A nanobody against a Propionibacteriaceae 4'-phosphopantetheinyl transferase domain-containing protein

The starting design is a 119-residue nanobody that rests all three of its binding loops (CDRs) on a largely helical site of its target, a 4'-phosphopantetheinyl transferase domain-containing protein from Propionibacteriaceae. Every structure here is a computed prediction, and every outcome is judged from the modelled interface rather than measured.

Target: MTLRGVGVDVVDLLRFRSLIDRRGQTLARRWFDTEELDQPGDRALNLARSFAVKEAVLKALRPSAVHHPRWREIVAVGDGTSMSVRLSGLVKREADAWGVRSICVTTAVRDQILIATAIAEVAQTSGTSPSSTGLS

Starting design: EVQLVESGGGLVQPGGSLRLSCAASGRTFSIYDMGWFRQAPGQEREFVALIDFDGDETDYSDSAKGRFTISRDNAKNTVYLQMNSLKPEDTGVYFCAANRIGSRPLYYWGQGTQVTVSS

Numbering is sequential along each chain, not by an antibody scheme. In the binder's CDR1, Ile31 lies against target Trp31 and Trp71. In CDR2, Asp52, Asp54, Asp56 and Glu57 form an acidic patch facing target Arg22 and Arg23. In CDR3, Arg100 reaches target Asp9 and Glu55, Ile101 meets target Leu19 and Phe51, and Gly102 hydrogen-bonds backbone to backbone with target Asp12.

The first trial combines the binder mutations p.Phe53Trp and p.Pro105Asn, and is predicted to weaken binding greatly. Phe53 sits against target Arg23, Thr26 and Leu27, and Pro105 against target Arg15, but the mutant cannot be placed reliably. The larger ring may crowd the helix, or the loop may loosen without proline; the effects cannot be separated.

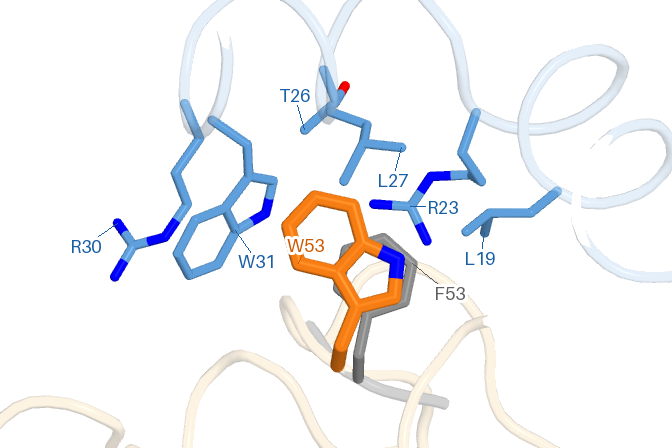
Binder p.Phe53Trp near target Arg23, Thr26 and Leu27, with the old side chain gray, the new one orange and target residues blue. These views use one predicted model apiece and draw its polar contacts as dashes; some don't hold up in repeat predictions, and the text doesn't count them.

In the second trial, p.Asp54Gln is predicted to weaken binding. Asp54 forms a salt bridge with target Arg23, and the mutant's position is uncertain. A neutral amide plausibly gives up that attraction without offering anything in exchange.

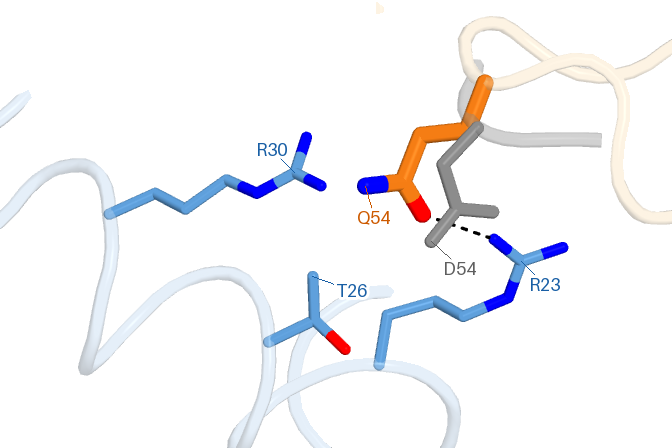
Binder p.Asp54Gln with target Arg23, Thr26 and Arg30.

The third trial, p.Arg100Pro, is predicted to weaken binding severely. Arg100 makes salt bridges with target Asp9 and Glu55, hydrogen-bonds to the backbone of target Val10 and leans on target Phe51. No dependable arrangement emerges for proline, which lacks the charge, reach and hydrogen-bond donors these contacts require.

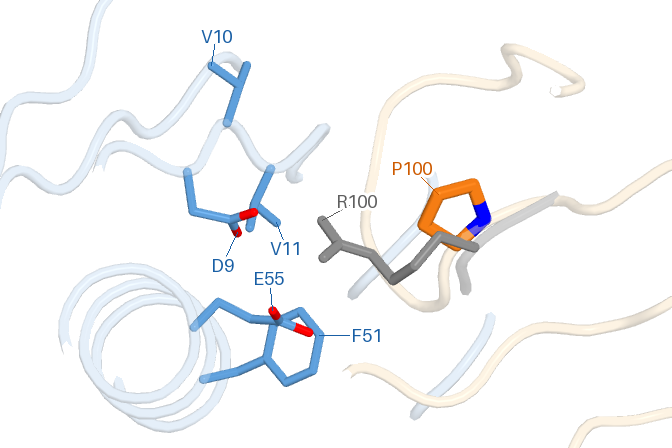
Binder p.Arg100Pro with target Asp9, Val10, Phe51 and Glu55.

With p.Ser30Val, the fourth trial, predicted binding weakens. Ser30 only grazes target Trp31 and Pro69, and the mutant has no trustworthy placement, so the contacts do not explain the loss.

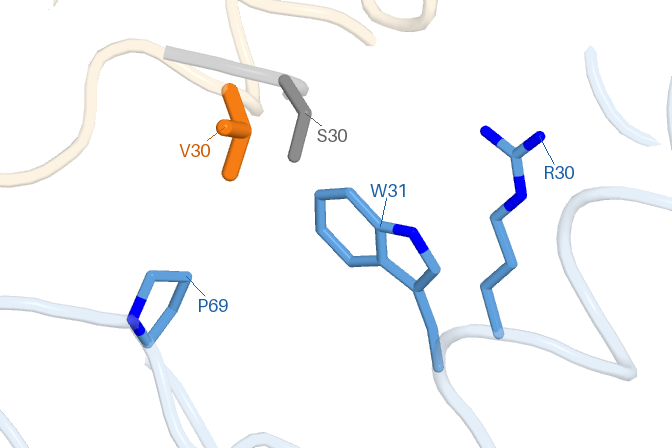
Binder p.Ser30Val with target Arg30, Trp31 and Pro69.

The fifth trial makes p.Pro105Met, which is predicted to weaken binding sharply. Proline's ring lies against target Arg15, whereas the methionine variant's fit is uncertain. Because proline restricts the backbone, the loss may reflect a less well-shaped CDR3.

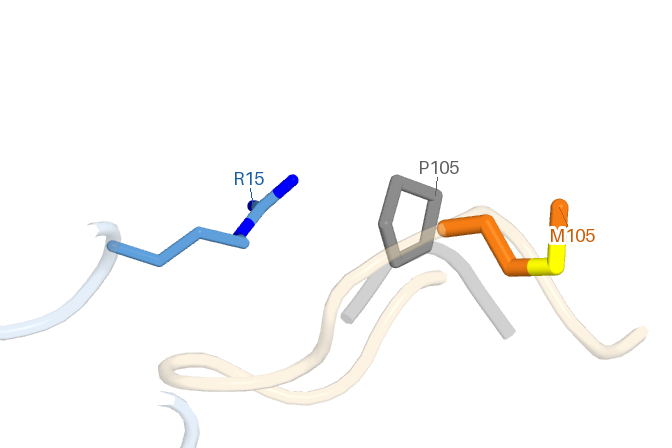
Binder p.Pro105Met beside target Arg15.

The sixth trial, p.Pro105Arg, is predicted to weaken binding, though less than methionine. Again the new contacts cannot be read. Putting a positive charge near target Arg15 is thus the milder change, which suggests that losing proline matters more than repulsion.

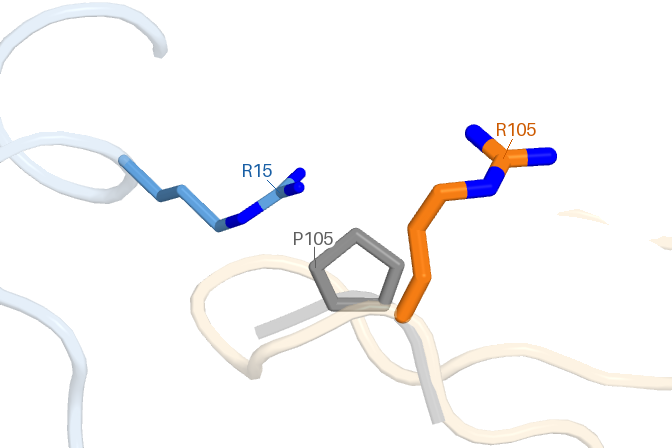
Binder p.Pro105Arg beside target Arg15.

In the seventh trial, p.Arg104Leu leaves predicted binding essentially unchanged. Arg104 makes a salt bridge with target Asp12 and touches target Ile113. Leucine instead meets target Val10, while binder Asn99 gains a hydrogen bond to target Arg15. The exchange appears even, and the starting design remains the best design so far.

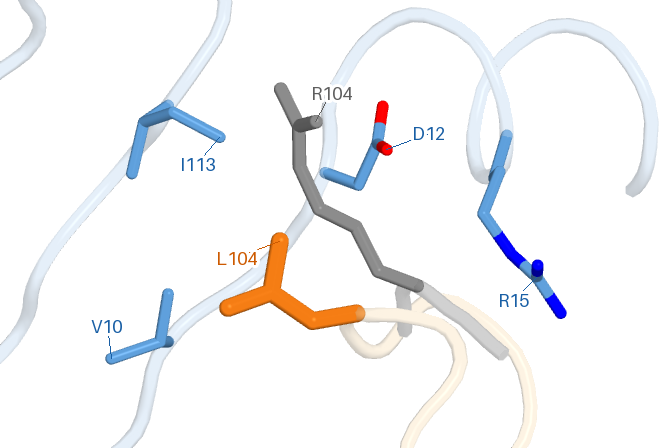
Binder p.Arg104Leu with target Val10, Asp12, Arg15 and Ile113.

The eighth trial, p.Thr28Asp, is predicted to strengthen binding. In CDR1, aspartate keeps threonine's contact with target Pro69 and adds a hydrogen bond to target Trp71. A carboxylate is a good acceptor for an indole NH, which probably accounts for the gain. The mutation is carried forward.

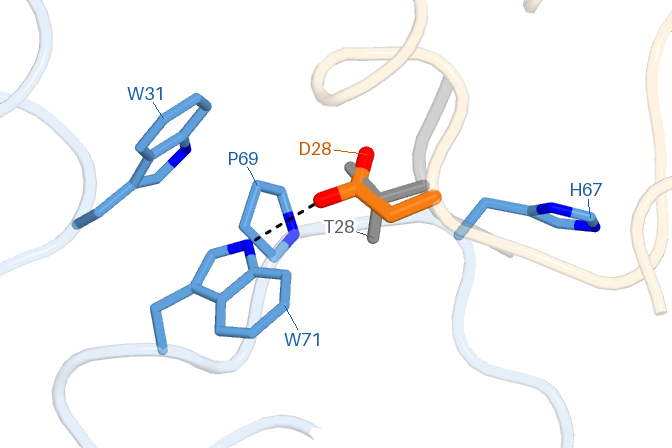
Binder p.Thr28Asp with target Pro69 and Trp71.

The ninth trial pairs p.Arg104Pro with p.Pro105Lys, and predicted binding strengthens over the best design so far. Pro104 trades the salt bridge with target Asp12 for close contact with the target strand at Val10 and Asp12, while Lys105 only brushes target Arg15. Elsewhere, binder Glu57 gains a salt bridge with target Arg23, and binder Ile101 loses touch with target Phe51. Shifting the proline by one position may preserve the loop's stiffness while fitting the strand better, though neither mutation can be credited alone. Both are kept.

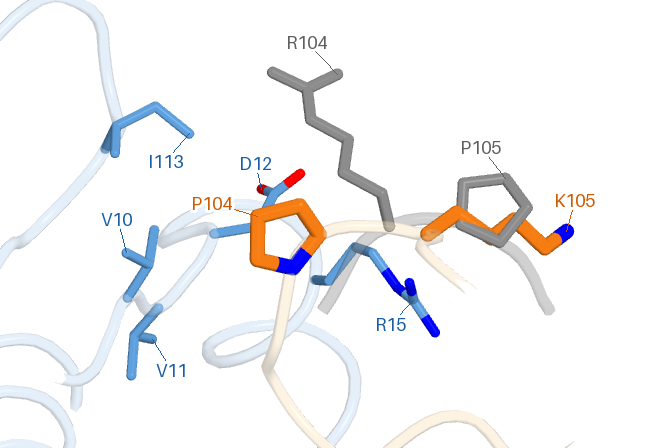
Binder p.Arg104Pro and p.Pro105Lys with target Val10, Asp12 and Arg15.

In the tenth trial, p.Ile101Phe is predicted to strengthen binding. Isoleucine at this stage touches target Leu19 and Trp31; phenylalanine keeps both and also reaches target Phe51. Binder Pro104 adds contact with target Val11, although the bridge from binder Glu57 to target Arg23 is lost. The larger ring seems to fill this hydrophobic, aromatic pocket better, and it joins the best design so far.

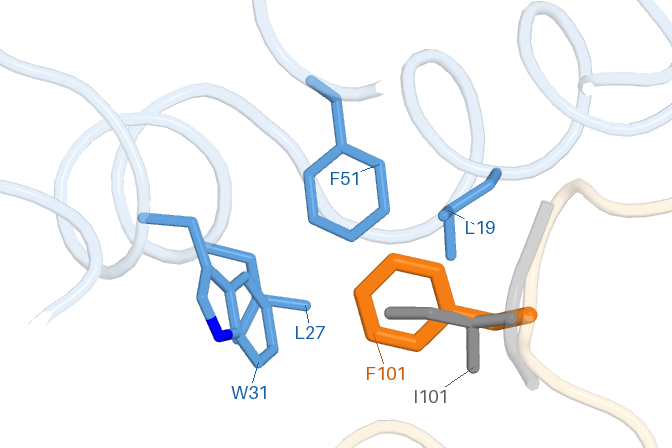
Binder p.Ile101Phe with target Leu19, Leu27, Trp31 and Phe51.

The eleventh trial, p.Phe101Tyr, is predicted to weaken binding drastically. Phenylalanine's fit among target Leu19, Trp31 and Phe51 gives way to an uncertain complex. Tyrosine adds only a hydroxyl, so the pocket probably lacks either room or a hydrogen-bonding partner for it.

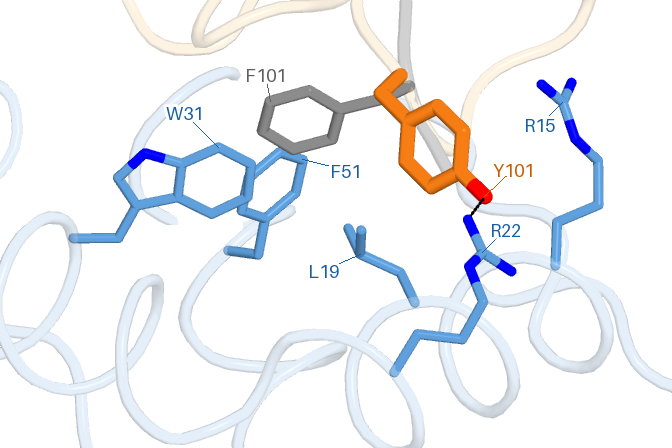
Binder p.Phe101Tyr with target Leu19, Trp31 and Phe51.

For p.Pro104Ser, the twelfth trial, the prediction is much weaker binding. Pro104 lies along target Val10, Val11 and Asp12, while the serine variant cannot be positioned with confidence. Serine offers little nonpolar surface and, unlike the earlier leucine variant, leaves no proline at either 104 or 105, which may relax the loop.

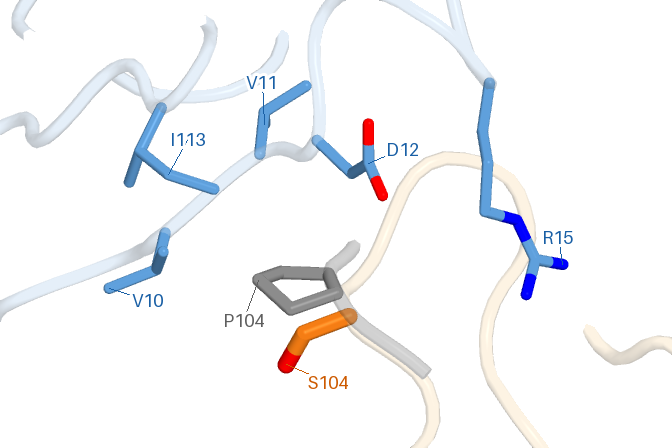
Binder p.Pro104Ser with target Val10, Val11 and Asp12.

The thirteenth trial introduces p.Ile31Glu and is predicted to weaken binding greatly. Isoleucine contacts target Trp31 and Trp71; glutamate retains only Trp71 and brings its negative charge close to target Glu55. Repulsion and lost hydrophobic contact are likely both at work.

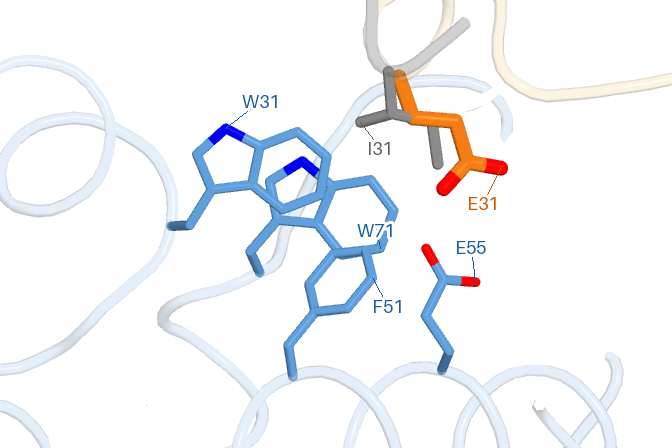
Binder p.Ile31Glu with target Trp31, Glu55 and Trp71.

In the fourteenth trial, p.Phe53Val and p.Pro104Arg together are predicted to weaken binding severely. Phe53 by now touches target Leu19, Arg23 and Trp31, and the smaller valine loses Arg23. Arg104 merely skims target Asp12 and Ile113, giving up proline's fit along the strand. The disturbance spreads: binder Asp28 loses target Pro69 and Trp71, and binder Ser103 loses its backbone hydrogen bond to target Arg15. New contacts from binder Asp52 to target Arg22 and binder Phe101 to target Phe16 evidently do not compensate. Neither mutation can be blamed alone.

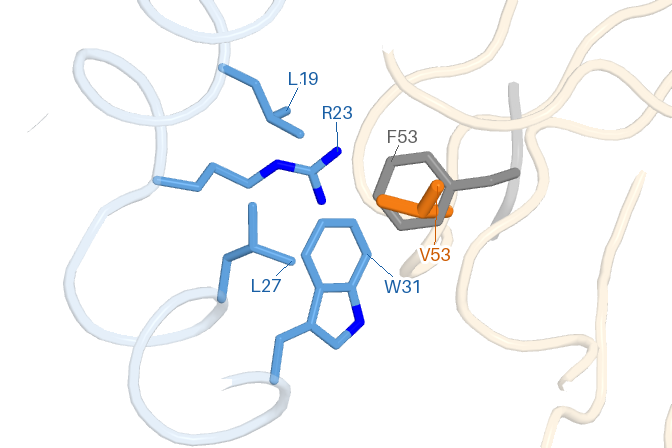
Binder p.Phe53Val with target Leu19, Arg23, Leu27 and Trp31.

The fifteenth trial combines p.Asp54Leu and p.Ser103Ala, and is predicted to strengthen binding. Leu54 replaces the salt bridge to target Arg23 with nonpolar contact against that residue and Thr26. Ala103 keeps the hydrogen bond to target Arg15, which uses the backbone and needs no hydroxyl. Binder Arg27 gains contact with target Lys59 and binder Glu57 regains its bridge to target Arg23, while binder Phe53 and Asp56 no longer press against that arginine. Leucine may repay the lost charge in a way glutamine cannot, but its share is not isolated. Both mutations are retained.

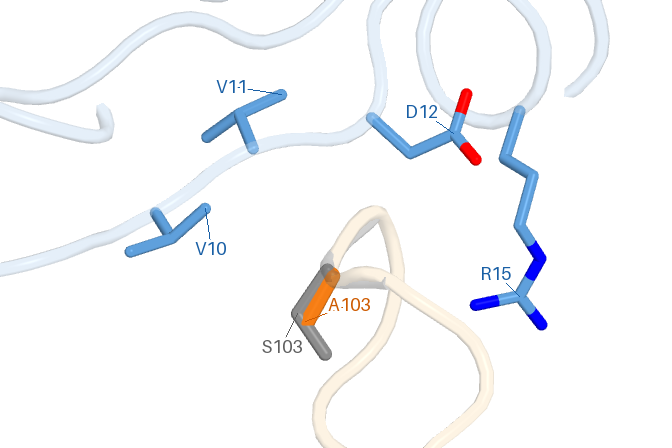
Binder p.Ser103Ala with target Val10, Val11, Asp12 and Arg15.

The best design overall carries p.Thr28Asp, p.Asp54Leu, p.Ile101Phe, p.Ser103Ala, p.Arg104Pro and p.Pro105Lys. Its interface is modelled with confidence, and it is predicted to bind far more strongly than the starting design.

Final design: EVQLVESGGGLVQPGGSLRLSCAASGRDFSIYDMGWFRQAPGQEREFVALIDFLGDETDYSDSAKGRFTISRDNAKNTVYLQMNSLKPEDTGVYFCAANRFGAPKLYYWGQGTQVTVSS

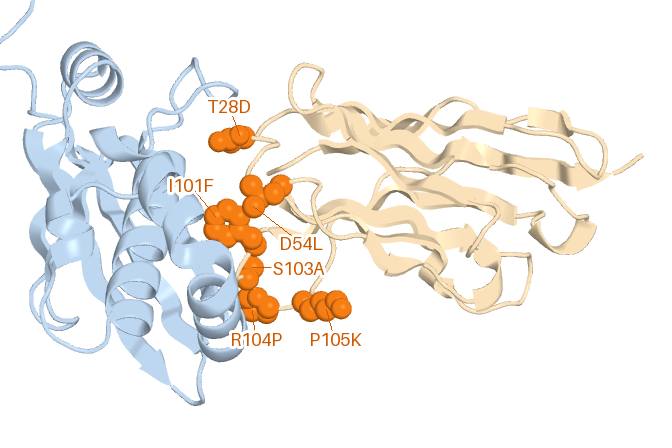
The whole final complex, with the target pale blue, the binder pale orange and side chains that differ from the start as orange spheres.

Against this target, the predictions favor a hydrophobic center bordered by matched polar groups. At the center, binder Phe101, Phe53 and Ile31 cover target Leu19, Leu27, Trp31, Phe51 and Trp71. Around it, binder Arg100 pairs with target Asp9 and Glu55, and binder Asp28 hydrogen-bonds to target Trp71. Acids at binder positions 52, 56 and 57 answer target Arg22 and Arg23, while position 54 can be leucine, at least alongside Ala103. The predictions also favor a proline at binder position 104 or 105, with Pro104 followed by Lys105 the best arrangement tried.

They disfavor leaving both of those positions without proline, replacing Arg100 with proline, adding a hydroxyl to the ring at 101, or placing an acid at 31 near target Glu55. Valine at binder position 30 and glutamine at 54 also fare poorly, while the evidence against tryptophan or valine at 53 comes only from paired mutations.